# Substitutions in a minibinder against the Edwardsiella tarda Ref family recombination enhancement nuclease

Target sequence: MAISTIERLEKARKTQEKAREKALARQQDPAYIAKQREKQAAARIRAYERAKVRLAEKRSQPPKKTIPKAPITSRGMKGRTPSAIERRHMDRVGALPCIACLLFGVTTYPISLHHTAGRVDADAHMKVLPLCDHHHQHAAPAEVRAMYPWLIPIHADMAIGGKSAFSAAVASEQHLLSVVDLYLASGTLS

Starting 64-residue binder: NRRRREGLTEAQKKLLAILEELHATPRENMIAAQKKSGEKDMEEQIRKHDEVFAELEEIVEKLQ

In silico complex, binder last:
Amino acid sequence: MAISTIERLEKARKTQEKAREKALARQQDPAYIAKQREKQAAARIRAYERAKVRLAEKRSQPPKKTIPKAPITSRGMKGRTPSAIERRHMDRVGALPCIACLLFGVTTYPISLHHTAGRVDADAHMKVLPLCDHHHQHAAPAEVRAMYPWLIPIHADMAIGGKSAFSAAVASEQHLLSVVDLYLASGTLS
Amino acid sequence: NRRRREGLTEAQKKLLAILEELHATPRENMIAAQKKSGEKDMEEQIRKHDEVFAELEEIVEKLQ
């Protein structure tokens, strides 16, 4: 009766725990890891080649297409006033769509600028990321986050997100700064 | 193309290595989300993601 039910629940818990431990041990096996990395590398190469073909096809089409401009919301945290050069840089970054969404093939506006190094650093106004509200300051609704698990705000919002969670889901701030610089250098987006 | 890679600066090579890392992790997350939700839109989004990284790699290869 009650003892039999408790014993069944305890056995089920132990079985589940053992299965989890076995799965974790397999994932740490160097041979398994090496095989998975090889499969992923091959998949990336094939995907890259297909993407180059599709890109070449798009470029053989004649669109002189400007990226839609969105209103700039460049309200940063308080600190020193940007120089004219820094202001121009922030304006160029502010014309980009959300850099986090771009990594996932999505163009999202409006954005605001996130200062990765705060505002006191000598280069603070050069180290800015264009982020949509749901990647910057406010978590999306739970159902949206379930569909788009990378949609994680870099500023923690009600225990959702934060710098560590954002970096795990999207990329490090330093890597994203490099991606911003690539887009600015190419003129591909405006 | 072997000649394009041989002519790259150390800065370009470092940027390509960064892009390779950035490409893999978000891609794995989209695949996991697709399995969980069963949505067909993830296939298109994965394709767009791959296209973004192809563009970024072209940008890096053409830097002066």

Two binder helices cover a largely nonpolar site. Helix 1 meets target Phe104, Trp150, His175 and Leu182. Helix 2 hydrogen-bonds to the backbone of target Leu103 and Phe104, packs against Val179, Leu182 and Tyr183, and runs beside a basic helix bearing Arg54 and Arg59. All structures and outcomes here are computed, not measured. Each candidate is compared with the parent sequence, the best design up to that point.

## I18M/K48R

Our calculations indicate that I18M/K48R favors complex formation. Met18 keeps isoleucine's contact with target His175 and also reaches Ser178, plausibly because it is longer and more flexible. Arg48 rests on target Gly105 as lysine did, while binder Asn29 and Ala33 gain contact with target Trp150. Neither substitution can be credited alone, and both enter the parent sequence.

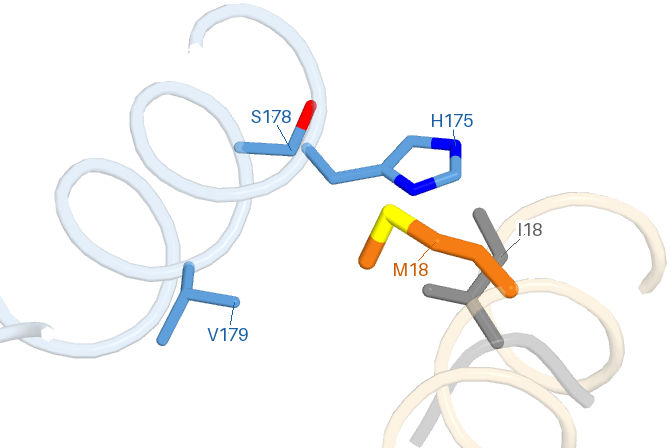
I18M, with the old side chain gray, the new one orange, and target His175, Ser178 and Val179 blue. Dashes in these pictures mark polar contacts in a single prediction; the description keeps to bonds found in a majority of the models.

## F53W/E58V

F53W/E58V merits a look because it is predicted to impair binding. Phe53 packs against target Leu103, a contact the bulkier tryptophan fails to hold. Val58 settles against target Tyr48, Ala51, Lys52 and Leu55, which glutamate at most grazed, but binder Met18 loses target Ser178 and binder Leu19 loses Leu182. The new packing apparently does not offset these losses, and the parent sequence stays.

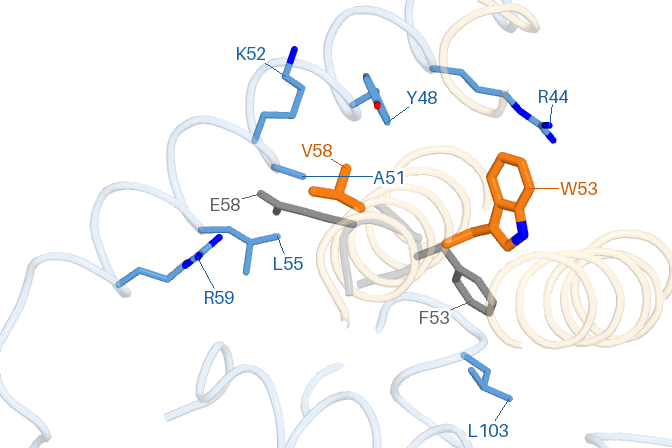
F53W/E58V with target Tyr48, Ala51, Lys52, Leu55 and Leu103.

## P26F/A33L/Q45F

P26F/A33L/Q45F yields a looser binder in the model. Phe26 extends proline's contact with target Phe104 to Leu103, Val170 and Ala171, and Leu33 trades target Trp150 for Pro149. Phe45 meets target Tyr148 and Trp150 but cannot make glutamine's hydrogen bond to the Phe104 backbone. The binder shifts, perhaps to accommodate the added bulk, and the candidate is dropped.

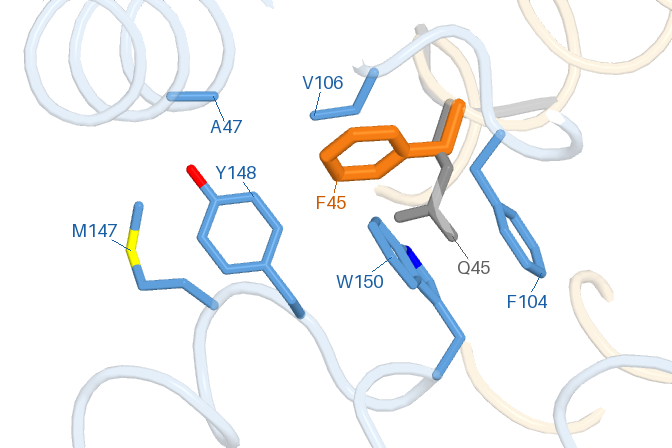
Q45F near target Phe104, Tyr148 and Trp150, with the old binder laid onto the new pose.

## R48Y/F53K

The calculations indicate that R48Y/F53K strongly disfavors complex formation. No reliable binding mode emerges. In the parent sequence, which is retained, Arg48 lies on target Gly105 and Phe53 on Leu103. Placing charged lysine against leucine is a plausible cost, although tyrosine may contribute.

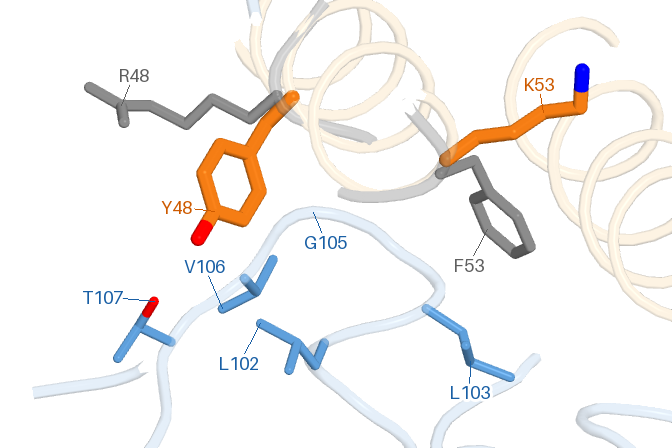
R48Y/F53K laid onto the parent's pose near target Leu103 and Gly105.

## P26A/A33L/F53G

P26A/A33L/F53G is of interest because it greatly impairs predicted binding. The model cannot place this binder with confidence. The substitutions alter contacts with target Phe104, Trp150 and Leu103, respectively. Glycine both removes an aromatic ring and tends to destabilize helices, but its share of the loss is unresolved. None is kept.

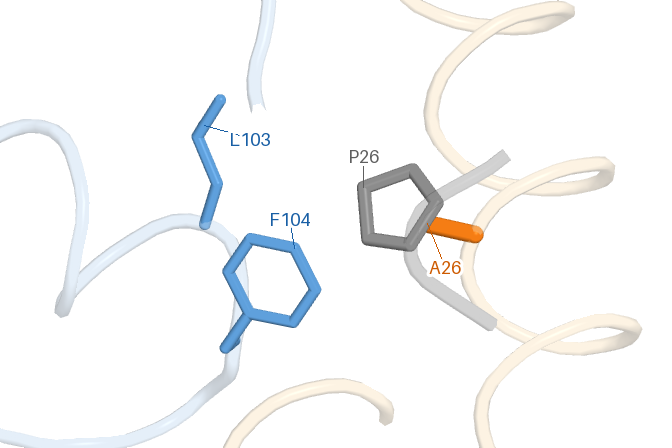
P26A laid onto the parent's pose beside target Leu103 and Phe104.

## L15F/E21T

L15F/E21T yields a binder computed to be about equivalent to the parent sequence. Leu15 only brushes target Leu182, whereas Phe15 packs against it and Ser178. Thr21 gives up glutamate's marginal contact with target His175, and the pose moves. The extra packing brings no evident net gain, so neither is adopted.

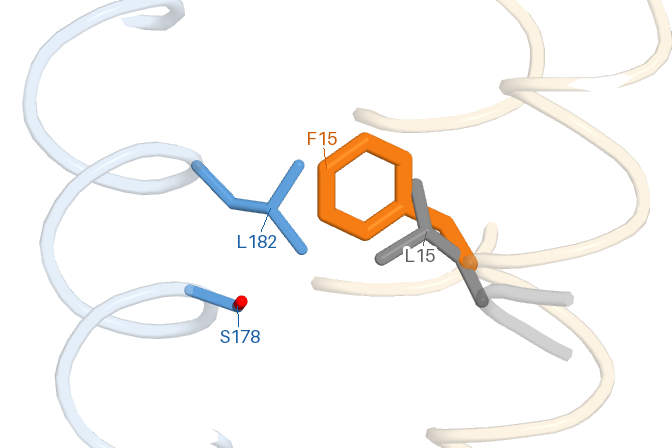
L15F beside target Ser178 and Leu182.

## R5W/E51W

Our calculations suggest that R5W/E51W disfavors complex formation. Binder position 5 makes no lasting contact with either side chain. Trp51 forfeits glutamate's salt bridge to target Arg54 without finding another partner. The binder also shifts, separating its Leu19 from target Leu182 and its Val52 from target Leu102, which may add to the cost. The parent sequence stands.

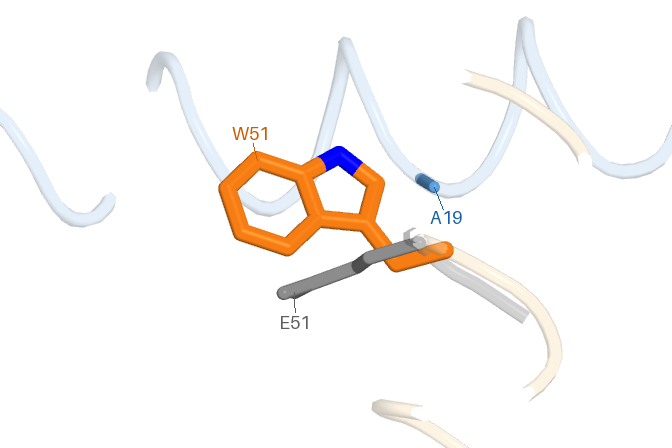
E51W and target Ala19, with the old binder laid onto the new pose.

## E21A/D50Q

E21A/D50Q deserves attention because it is predicted to impair binding severely. No dependable pose is found, and the pair is discarded. Binder Glu21 and Asp50 merely graze target His175 and Ala47, so direct contacts do not explain the result. Removing negative charge near a basic target helix is one possible cause.

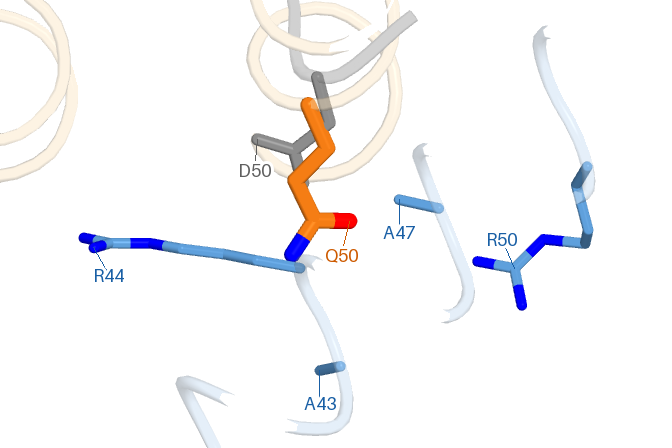
D50Q laid onto the parent's pose near target Arg44, Ala47 and Arg50.

## A33Q/E39D

A33Q/E39D yields a tighter predicted binder. Ala33 touches only target Trp150. Gln33 retains that contact, packs against Met147 and Pro149, and hydrogen-bonds to the backbone of Ala146 and Met147. Its amide seems suited to this exposed backbone in a way leucine's hydrocarbon is not. Asp39 comes just within reach of target Met147 and Tyr148, where glutamate had no stable contact. The contacts point to Gln33, though it is not tested alone, and both join the parent sequence.

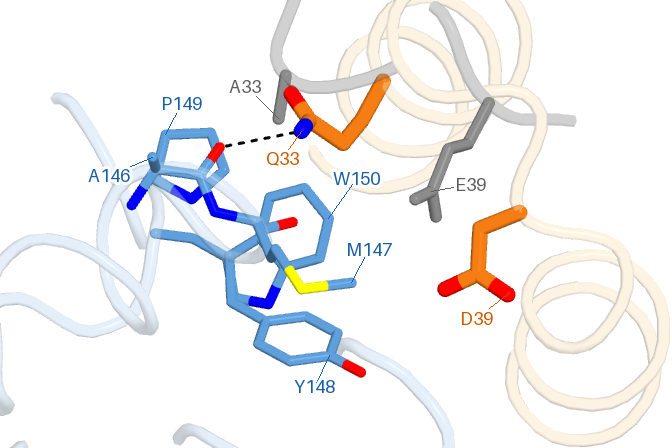
A33Q/E39D beside the target segment from Ala146 to Trp150.

## K40P/D41E/H49S

The calculations indicate that K40P/D41E/H49S favors complex formation. Binder positions 40 and 41 stay clear of the target, although proline may help start helix 2. Ser49 preserves histidine's hydrogen bond to the target Leu103 backbone and packs against Phe104. Binder Leu22 gains target Leu103 and Ala171, and binder Thr25 gains Ala169, suggesting that the smaller serine lets helix 1 sit closer. All three are carried forward, with their separate effects unknown.

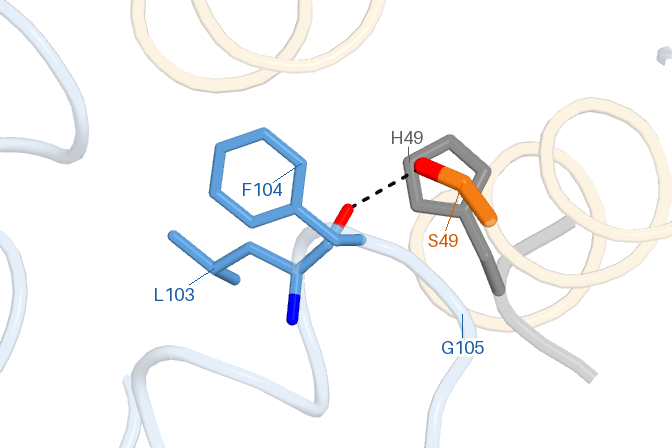
H49S beside target Leu103, Phe104 and Gly105.

## L22V/H23N

L22V/H23N is worth examining because it leaves predicted binding about unchanged. The shorter Val22 keeps target Leu103 and His175 but loses Ala171, while Asn23 drops histidine's faint contact with target Arg44. The pose adjusts, apparently tolerating the smaller side chains. The parent sequence is kept.

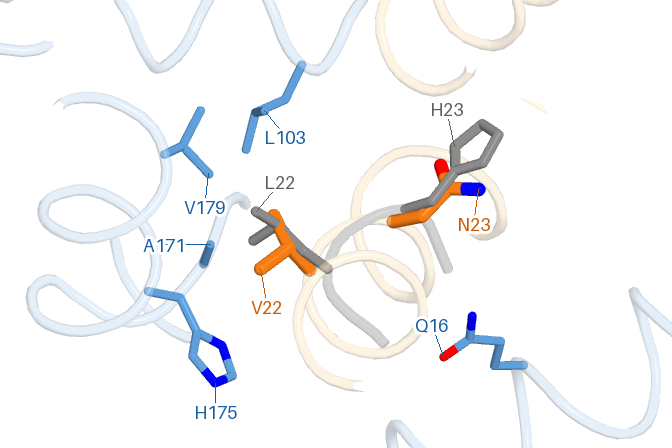
L22V/H23N with target Leu103, Ala171 and His175, the old binder laid onto the new pose.

## I31V/S37T/Q45M

I31V/S37T/Q45M yields a modelled binder comparable to the parent sequence and is not adopted. Binder positions 31 and 37 remain out of contact. Met45 loses the hydrogen bond to target Phe104 but keeps Val106 and adds Tyr148 in a shifted pose. Flexible nonpolar packing may compensate for that bond.

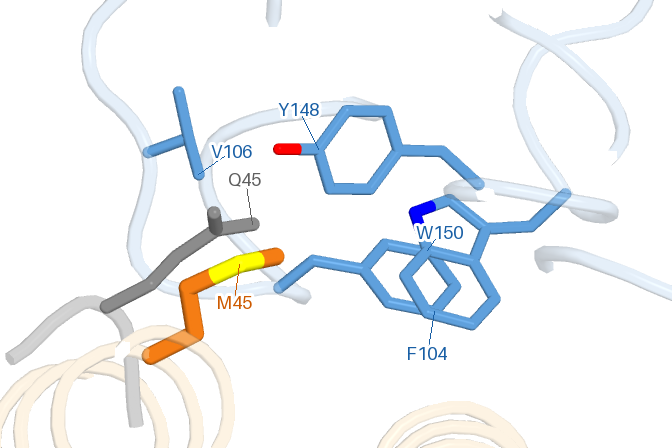
Q45M among target Phe104, Val106, Tyr148 and Trp150.

## R48I/E58Q

Our calculations indicate that R48I/E58Q is roughly neutral toward complex formation. Ile48 covers target Gly105 as arginine does, so this contact seems not to need a charge. Gln58 loses the salt bridge to target Arg59 and the binder moves, at little apparent cost. The parent sequence is unchanged.

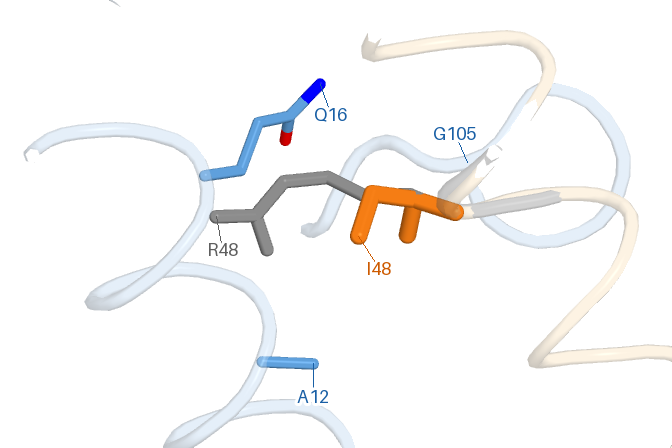
R48I near target Gly105, with the old binder laid onto the new pose.

## R27K/E55V

R27K/E55V merits a look because it scarcely moves predicted binding. Neither basic residue at binder position 27 holds a target contact. In a shifted pose, Val55 exchanges glutamate's packing on target Leu55 for a glancing contact with Thr188. Both positions appear peripheral, and neither substitution is kept.

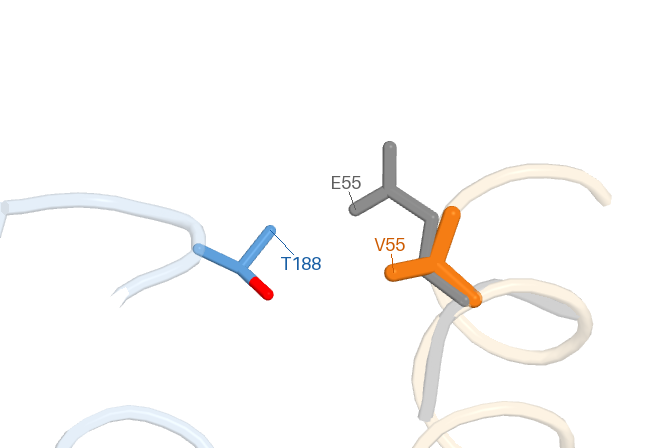
E55V near target Thr188, with the old binder laid onto the new pose.

## S37N/E51L

S37N/E51L yields a binder expected to match the parent sequence, which stays. Asn37 newly skims target Ala146 and Met147, while binder Gln33 loses its packing on Met147 as the pose changes. Leu51 gives up target Ala51 and the Arg54 salt bridge. That bridge therefore seems dispensable, and its loss alone is unlikely to explain R5W/E51W.

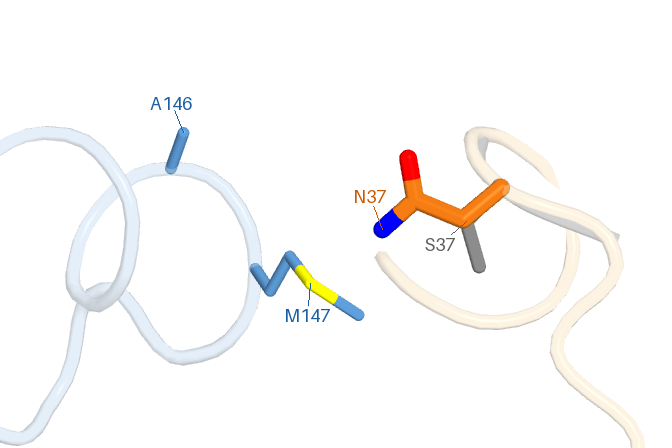
S37N near target Ala146 and Met147, with the old binder laid onto the new pose.

## S49D/E51R

The calculations indicate that S49D/E51R strongly disfavors complex formation. Asp49 loses the hydrogen bond to target Leu103 and only grazes that stretch, plausibly because a carboxylate cannot donate to a backbone carbonyl and is costly to bury. Arg51 loses the salt bridge and may be repelled by target Arg54. The binder shifts, its Leu22 and Pro26 leaving target Leu103 and its Thr25 leaving Ala169. The pair is rejected.

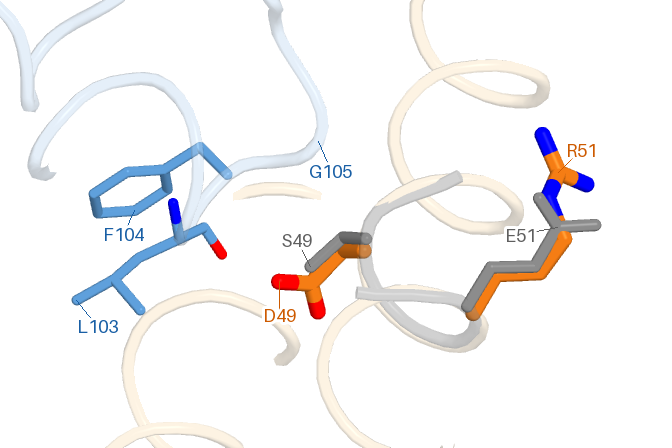
S49D/E51R near target Leu103, Phe104 and Gly105, with the old binder laid onto the new pose.

## K35E/S37T

K35E/S37T is of interest because it has little effect on predicted binding. Neither binder position has a steady target contact before or after, consistent with a tolerated charge reversal. Binder Gln33 loses its packing on target Met147 without evident penalty. The parent sequence remains.

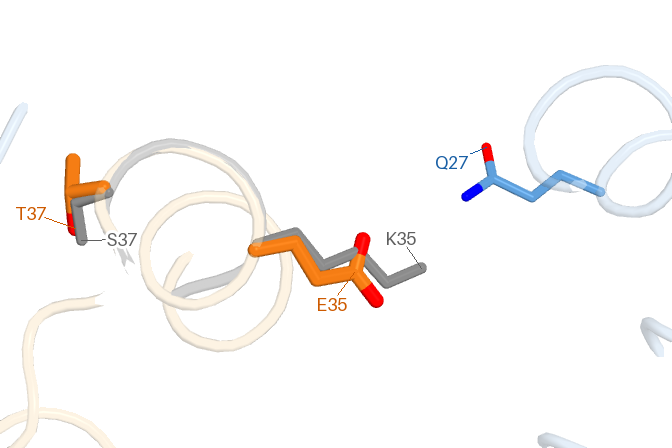
K35E/S37T and target Gln27, with the old binder laid onto the new pose.

## The resulting design and the target's preferences

The best design carries I18M/A33Q/E39D/K40P/D41E/K48R/H49S. It is predicted to bind far better than the starting binder, with a confidently modelled interface.

Final sequence: NRRRREGLTEAQKKLLAMLEELHATPRENMIAQQKKSGDPEMEEQIRRSDEVFAELEEIVEKLQ

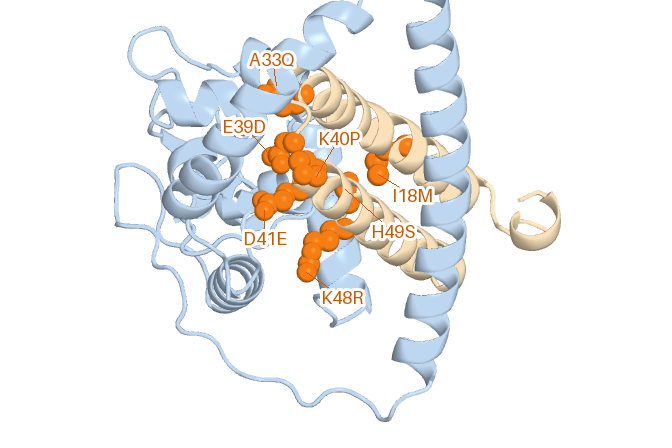
The final complex, with the target pale blue, the binder pale orange and side chains that differ from the start as orange spheres.

The predictions favor nonpolar packing around target Leu103 and Phe104, supplied by binder Leu22, Pro26, Met30 and Phe53. Binder Met42 adds contact with target Trp150, while Met18, Leu19, Leu56, Ile59 and Val60 cover the target helix from His175 to Ser186. Exposed target backbone appears to suit neutral hydrogen-bonding side chains: glutamine at binder position 33, serine at 49 and glutamine at 45, where methionine is also tolerated.

Because substitutions come in groups, the cautions are inferences. The predictions favor keeping Phe53, avoiding charge at binder position 49 and avoiding arginine or tryptophan at 51. They also support retaining binder Glu21 and Asp50, although the salt bridges from Glu51 and Glu58 seem individually expendable. No candidate that introduces an aromatic side chain improves predicted binding, even when it makes new contacts.